How do you hold on to a protein surface where greasy side chains, exposed backbone and charged groups lie side by side? A binder has to cover the nonpolar parts, yet any polar group it buries loses its water and needs a new partner. That is the problem posed by our target, a PbsX-like transcriptional regulator from Alcanivoracaceae.

Here is the target sequence: MKNPKQLIGQRISLLRRARHLTQNDLAEGVGVDSRHISRLETGKYFPSLDTLVTMSKVLGVELQEFFLFPSVETESEMREALVAIAEEAPEPVLREILSFARNQLAQRRGAD

We start from this helical minibinder of 93 residues: SNEGLTEEEKEEKFLRDFSSAMNKLVRFIKKMMKNYGVTLEELKELWKEVFGGMDQDEFVKLYQEDMELAEEKIEEFKKLVEELAKKKKEENQ

Structure prediction before any mutation:
Amino acid sequence: MKNPKQLIGQRISLLRRARHLTQNDLAEGVGVDSRHISRLETGKYFPSLDTLVTMSKVLGVELQEFFLFPSVETESEMREALVAIAEEAPEPVLREILSFARNQLAQRRGAD
Amino acid sequence: SNEGLTEEEKEEKFLRDFSSAMNKLVRFIKKMMKNYGVTLEELKELWKEVFGGMDQDEFVKLYQEDMELAEEKIEEFKKLVEELAKKKKEENQ
């Protein structure tokens, strides 16, 4: 999992699942065969700009979100992303984020 | 370091550089589309002009094999997009 196609494919899958869409749902919205979505998500092909623009509309995300690879984000980039999320997220989303983060920090102390 | 990087470390650095470069490029594209009315079709035509018939998989491969050349071509693409954006702004005045 160390090439651009695999990283962007994983990112597409994450964003799709966050919207509770199946691969077929995303394919239908984009106007492609569901096998094409499967191939993109497994890193078989790198998505075209056309596909990225259309997917961003279907998923309701900005184009740059497809290139936010968690495994390679710098600490500074991660901190900036968290600030932006906190500024825009509705209260129920903030509650879920904080619950998850607090639980993760507690688990990390327990795992030491 | 004088020792150089392992193959794994080189791959991670490439992926980070690629992520950063692509993020900057798509932010530029979004800005040109939103602020200057550059269309997706115009962007595709300018991309083809700079990169020829190179598809997105071939572009990624070029970036992996010769990052400096890929970035030079990206800058050439950006200059052409900026020229188009300037023309569109002048037409709206």

However believable they look, the structures and binding effects that follow are all computed, and none is measured. We compare each mutant with the parent, meaning the best design up to that point.

## Mutant 1: L40F

We begin in the binder's second helix with L40F, and computed binding goes down. The parent's Leu40 rests against target Leu49 and Asp50. With phenylalanine there is no reliable model of the complex, so we can only suspect that a rigid ring fits this spot less well. We keep leucine.

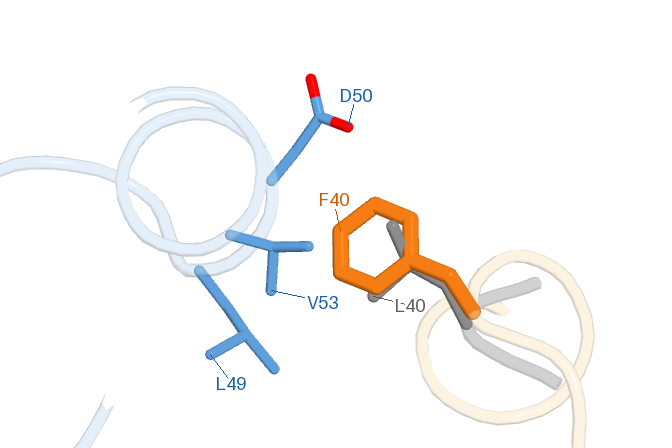
L40F, with the old side chain in gray, the new one in orange, and target Leu49, Asp50 and Val53 in blue. Here and below, any dashes link polar atoms that lie close in one sampled model; some don't hold up in repeat predictions, and the text doesn't count them.

## Mutant 2: Q56F

Q56F, in the third helix, also lowers computed binding. Binder Gln56 lies along the target loop of Phe46, Pro47 and Ser48, and hydrogen bonds to the backbone of Phe46. A phenylalanine side chain cannot make that bond, which may be the cost, although the mutant's placement is too uncertain to tell. Glutamine stays.

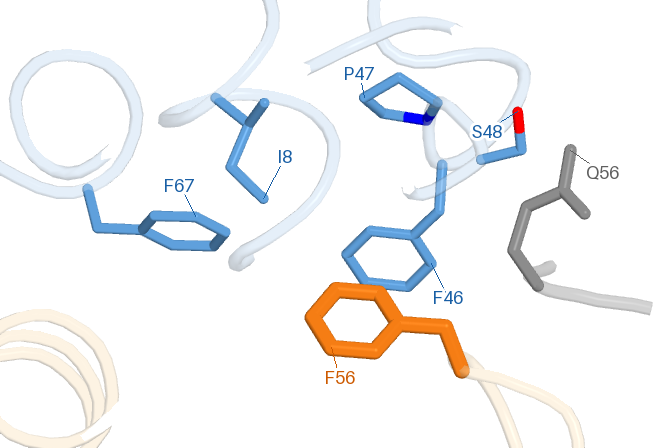
Q56F beside target Phe46, Pro47, Ser48 and Phe67.

## Mutant 3: L15I

With L15I, in the first helix, computed binding holds about level. Leucine touches target Lys2, Asn3, Pro4 and Leu7; isoleucine trades Lys2 for Val72 and keeps the rest. Elsewhere, binder Gln56 loses its hydrogen bond to the target backbone. Either isomer seems able to cover this patch, and the parent is unchanged.

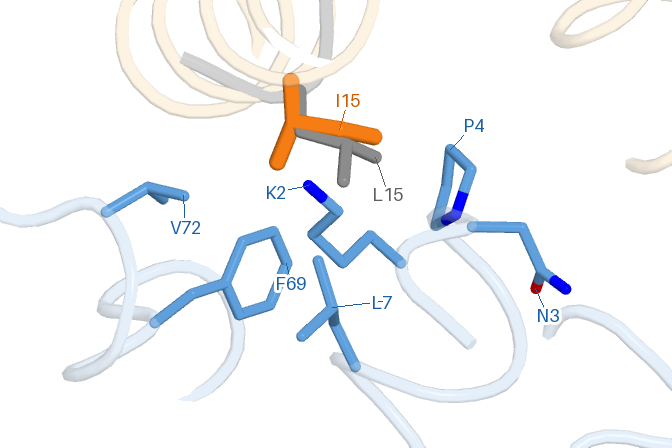
L15I among target Lys2, Asn3, Pro4, Leu7 and Val72.

## Mutant 4: R27P and Q64M

Combine R27P with Q64M, and computed binding falls steeply. In the parent, binder Arg27 leans on target Gln64, while the binder's own Gln64, in the third helix, only grazes target Pro4. The mutant gives no trustworthy structure. Proline lacks the backbone NH that a helix needs, so damage to the first helix is a reasonable guess, but we cannot separate the substitutions. Neither is kept.

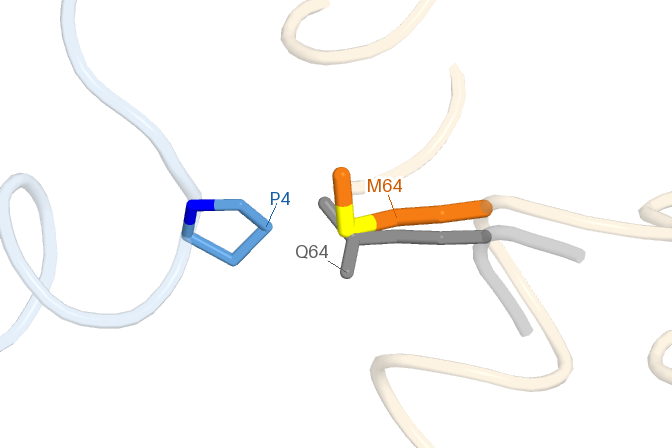
The binder's Q64M substitution near target Pro4.

## Mutant 5: N23R

N23R, in the first helix, sends computed binding up. Asparagine hydrogen bonds to the backbone of target Gln64, whereas arginine lies against Gln64, Phe67 and Leu68. Remember that arginine has a long hydrocarbon stem beneath its charge, and the wider coverage plausibly outweighs the lost bond. This mutant becomes the parent.

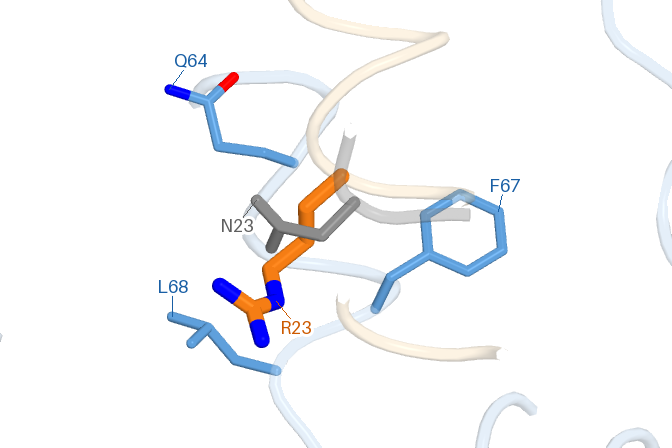
N23R with target Gln64, Phe67 and Leu68.

## Mutant 6: M22L and Q56L

M22L and Q56L together bring a large drop in computed binding. The parent's Met22, in the first helix, sits on target Phe67, and its Gln56 meets target Phe46 and Ser48. Leucine has neither methionine's flexible reach nor glutamine's polar tip. Either loss could matter, and with no dependable model of this complex we cannot choose. We drop both substitutions.

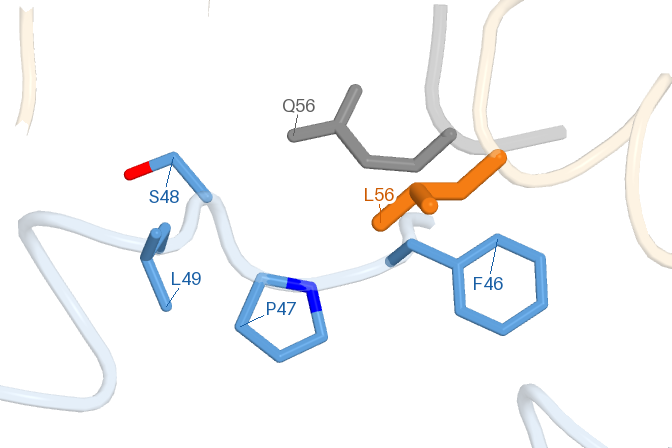
Q56L beside target Phe46, Pro47, Ser48 and Leu49.

## Mutant 7: S20R

S20R leaves computed binding essentially where it is. Binder Ser20, in the first helix, has no lasting contact with the target, and arginine reaches out to form a salt bridge with target Glu77. An exposed ion pair may gain little more than it pays to shed water. We stay with serine.

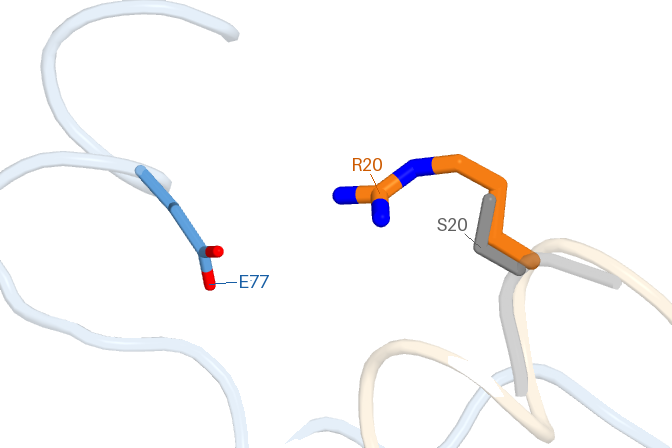
S20R and target Glu77.

## Mutant 8: L40W

When we make L40W, computed binding declines. Tryptophan keeps leucine's contacts with target Leu49 and Asp50, adds Val53, and hydrogen bonds to Asp50. But binder Ile29 comes away from target Leu49. Taken with L40F, this suggests that an aromatic ring here disturbs the surrounding fit, even when it makes contacts of its own. Leu40 remains.

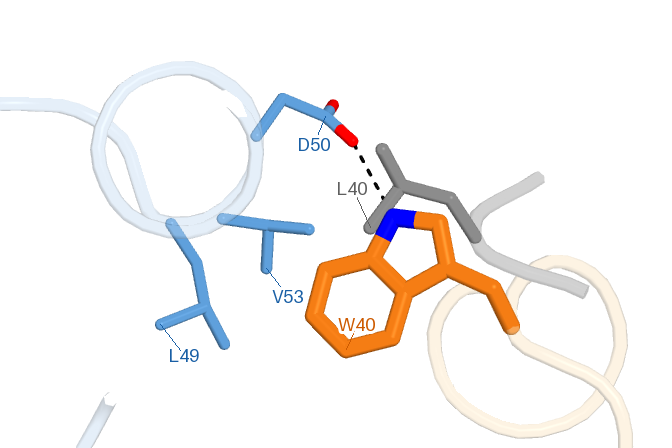
L40W against target Leu49, Asp50 and Val53.

## Mutant 9: K30S

Now K30S shortens a side chain in the first helix, and computed binding rises. Lysine forms a salt bridge with target Glu62, while serine merely brushes Glu62 and Leu63. The contacts do not explain the gain, though pinning down a flexible, well-hydrated lysine may cost more than the bridge returns. Ser30 joins Arg23 in the new parent.

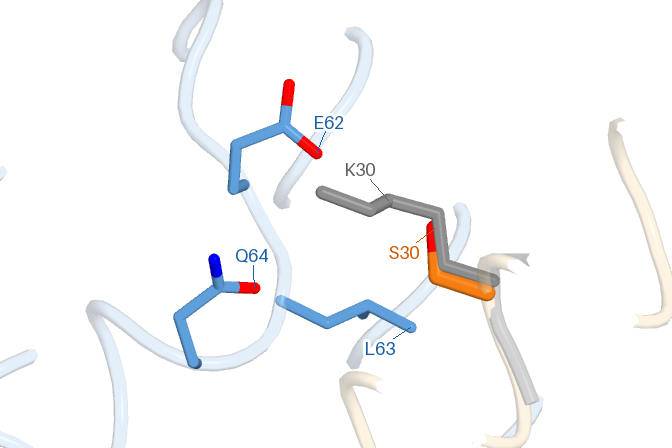
K30S near target Glu62, Leu63 and Gln64.

## Mutant 10: S20R

S20R returns on the parent carrying Ser30, and computed binding again hardly moves. As before, serine has no steady partner and arginine pairs with target Glu77. In both backgrounds, then, an attractive-looking salt bridge brings no predicted benefit, and we leave it out.

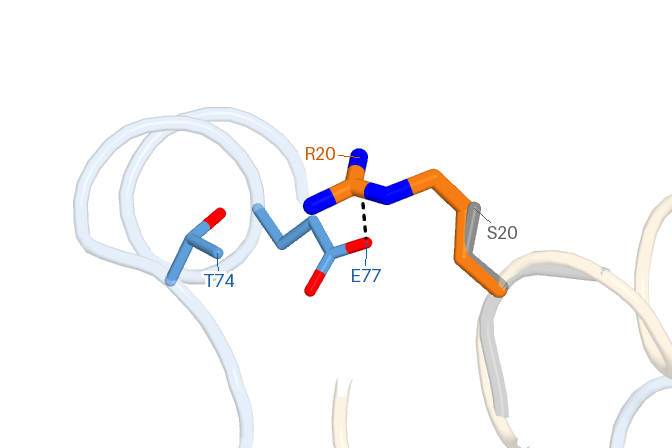
S20R with target Thr74 and Glu77.

## Mutant 11: W47L and M67Q

W47L in the second helix comes with M67Q in the fourth, and computed binding goes up. Neither original residue touches the target consistently. Afterwards, binder Leu47 just skims target Leu49, and binder Gln67 still makes no steady contact.

The interface shifts elsewhere. Binder Leu15 gains target Met1 and Val72 while losing Asn3, and binder Asp57 gains a salt bridge with target Lys5. Binder Phe18 and Gln56 stop packing against target Phe46 and Pro47, respectively. Perhaps the helices settle differently, but we cannot credit either substitution alone. Both go into the parent.

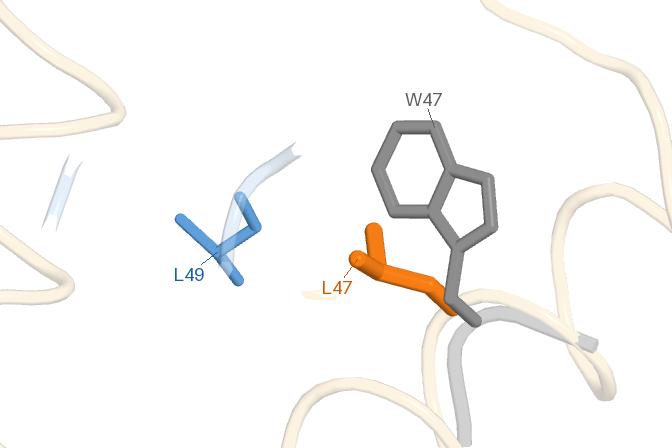
W47L near target Leu49.

## Mutant 12: Q56W

After Q56W, computed binding is about the same. In this parent, Gln56 touches target Phe46 and hydrogen bonds to the backbone of Pro47. Tryptophan does both and also reaches target Phe67. Its ring NH can donate a hydrogen bond, which the phenylalanine and leucine tried earlier cannot. A donor may therefore matter more than size, although those mutants have different parents. We retain glutamine.

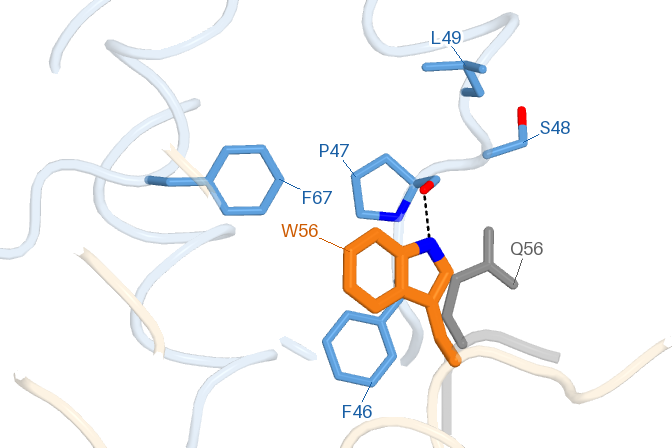
Q56W among target Phe46, Pro47, Ser48, Leu49 and Phe67.

## Mutant 13: K24V

K24V makes no appreciable difference to computed binding. Position 24 is in the binder's first helix, right next to Arg23, but neither lysine nor valine engages the target steadily. Successive side chains point about a hundred degrees apart around a helix, so neighbors can have very different roles. The parent stands.

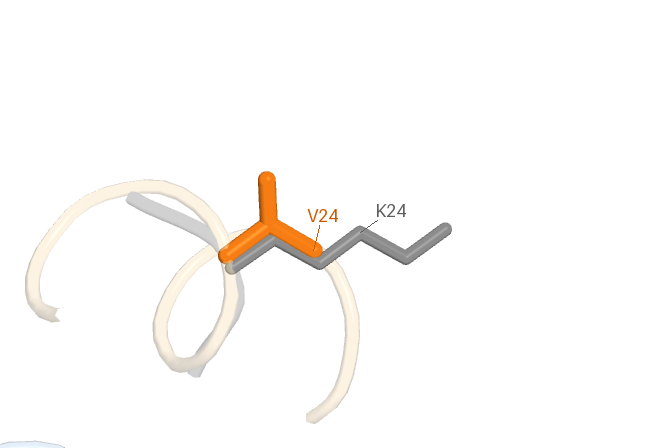
K24V, with no target residue near enough to be drawn.

## Mutant 14: M22F and K44R

Pairing M22F with K44R drives computed binding far down. Phenylalanine contacts target Phe67, as methionine does. In the second helix, arginine preserves lysine's salt bridge to target Asp50 but loses the packing against it. Among other shifts, binder Leu15 exchanges target Met1 for Lys2 and Asn3, and binder Arg27 leaves target Gln64. A stiffer residue at 22 might displace the first helix, but either substitution could contribute. We take neither forward.

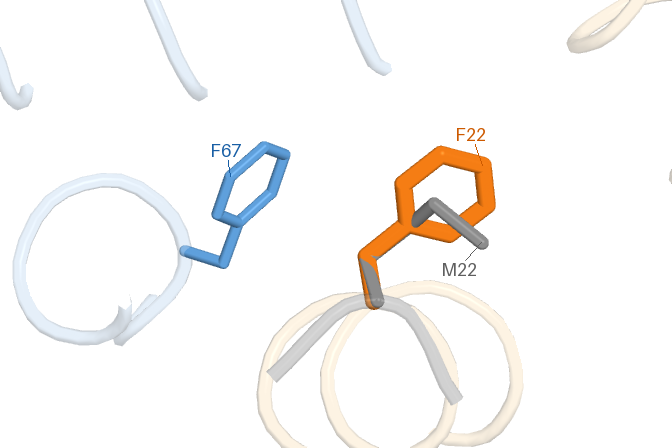
M22F beside target Phe67.

## Mutant 15: M22W

Here M22W comes alone, and computed binding drops sharply. Tryptophan still meets target Phe67. Binder Phe18 gains target Phe46 as binder Asp57 loses it, and binder Arg23 adds a hydrogen bond to the backbone of Phe67. Those modest changes hardly account for so large a loss. My inference is that the site suits a slender, flexible chain, which would also fit the paired mutants containing leucine and phenylalanine. Methionine stays.

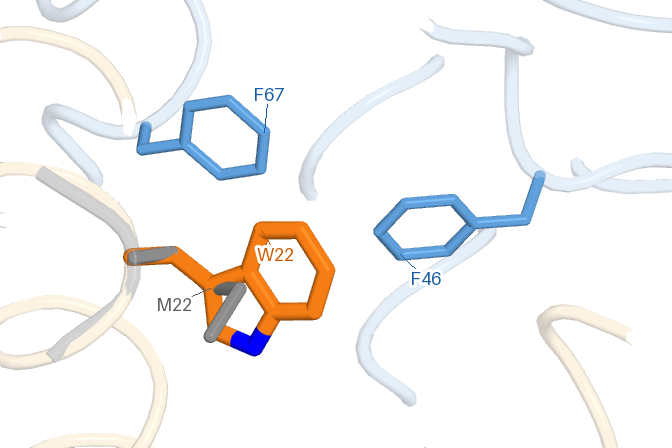
M22W with target Phe46 and Phe67.

## Mutant 16: R23L

R23L takes computed binding down. In the current parent, Arg23 covers target Gln64, Phe67 and Leu68 and also forms a salt bridge with Glu77. Leucine keeps that packing but has no charge to offer. Some nonpolar contacts appear elsewhere, while the losses include binder Ser19's hydrogen bond to the backbone of target Phe67. Arginine, which we keep, probably outdoes both asparagine and leucine by combining a long stem with a polar end.

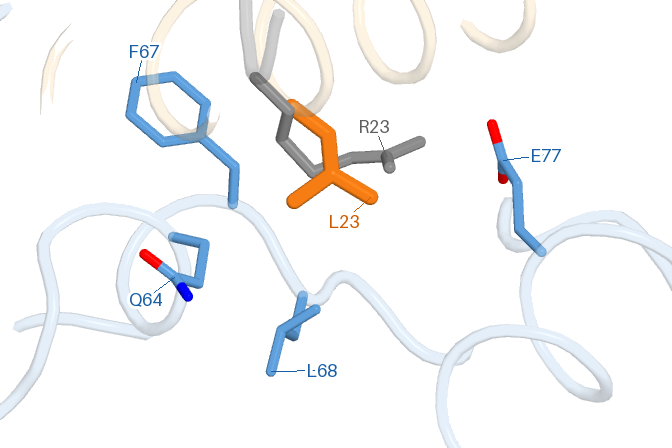
R23L near target Gln64, Phe67, Leu68 and Glu77.

## Mutant 17: S19W and S20H

With S19W and S20H side by side in the first helix, computed binding decreases. Binder Ser19 hydrogen bonds to the backbone of target Phe67 and touches Phe69. Tryptophan gives up the bond and spreads over target Pro4, Leu7, Ile8, Phe67, Phe69 and Val72, while histidine gives the previously idle position 20 a hydrogen bond to target Glu77.

Meanwhile, binder Phe14 loses target Pro4, and binder Leu15 loses Leu7 and Val72. Tryptophan may simply be taking over its neighbors' surface, though histidine's part is unresolved. Both serines remain.

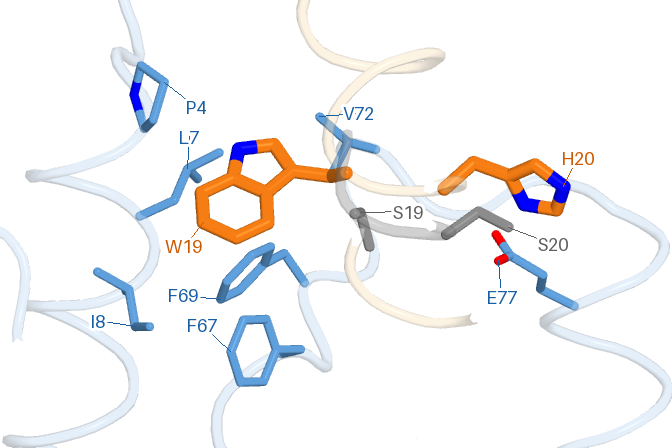
S19W and S20H with target Pro4, Leu7, Phe67, Phe69, Val72 and Glu77.

## Mutant 18: L15V and L40G

L15V and L40G each trim a leucine, and computed binding goes down. Binder Leu15 covers target Met1, Pro4, Leu7 and Val72, of which valine keeps only Val72. Glycine at 40 lets go of target Leu49 and Asp50, and may loosen its helix too. Despite some new contacts elsewhere, lost nonpolar coverage is a likely cause, though we cannot divide it between the sites. We keep the leucines.

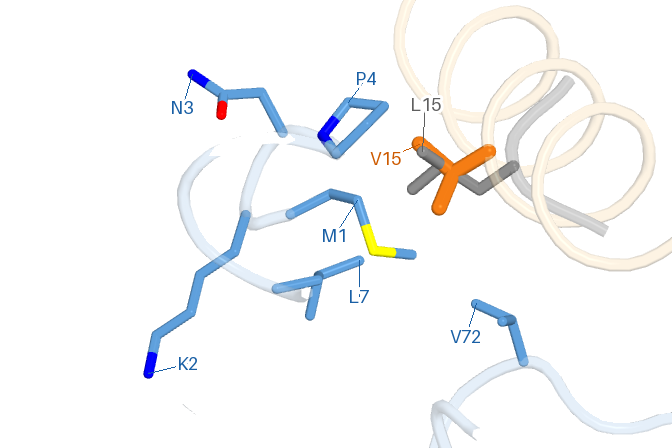
L15V among target Met1, Pro4, Leu7 and Val72.

## Mutant 19: D57Y

For D57Y, in the third helix, computed binding is roughly unchanged. Aspartate forms a salt bridge with target Lys5 and touches Phe46. Tyrosine rests against both and hydrogen bonds to the backbone of Phe46, as binder Gln56 now does too. The new interactions seem to balance the lost ion pair, and the parent keeps aspartate.

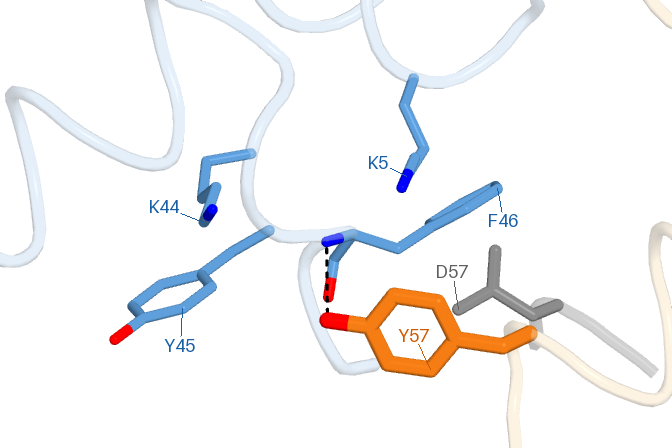
D57Y beside target Lys5, Lys44, Tyr45 and Phe46.

## What this target wants

The best design in the series is mutant 11, which carries N23R, K30S, W47L and M67Q. Its computed binding is far above that of the starting design, and its interface is predicted with confidence.

Here is its sequence: SNEGLTEEEKEEKFLRDFSSAMRKLVRFISKMMKNYGVTLEELKELLKEVFGGMDQDEFVKLYQEDQELAEEKIEEFKKLVEELAKKKKEENQ

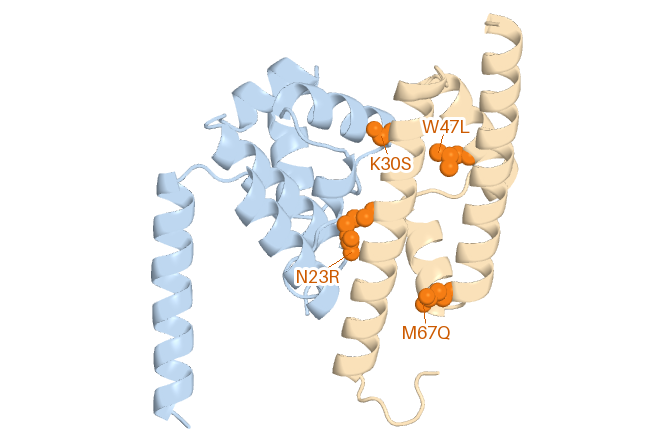
The whole final complex, with the target in pale blue, the binder in pale orange, and side chains that differ from the start as orange spheres.

The predictions favor a first helix that lays nonpolar side chains along the target. Binder Phe14, Leu15 and Phe18 gather around target Pro4, with isoleucine also acceptable at 15, while binder Met22 and Val26 meet target Phe67. Methionine is preferred at 22, since every mutant replacing it fares far worse, although only tryptophan is tested alone. Between these anchors, the models favor a small hydrogen-bonding residue at 19 and a long, positively charged arginine at 23. At 30, serine does better than lysine.

On the second helix, the favored arrangement is a medium-sized aliphatic residue at 40 against target Leu49, with binder Lys44 pairing with target Asp50. On the third, position 56 appears to want a hydrogen-bond donor for the backbone around target Phe46, and 57 accepts aspartate or tyrosine. Binder Leu47 and Gln67 are favored as a pair, despite having little or no direct contact.

The predictions argue against aromatic rings at 22 and 40. Less firmly, because the substitutions come in pairs, they also argue against proline in the first helix, bulk at 19, and shrinking the leucines at 15 and 40. An added salt bridge from position 20 earns nothing. What the models favor on this surface is a side chain that fits its own patch and leaves its neighbors room to fit theirs.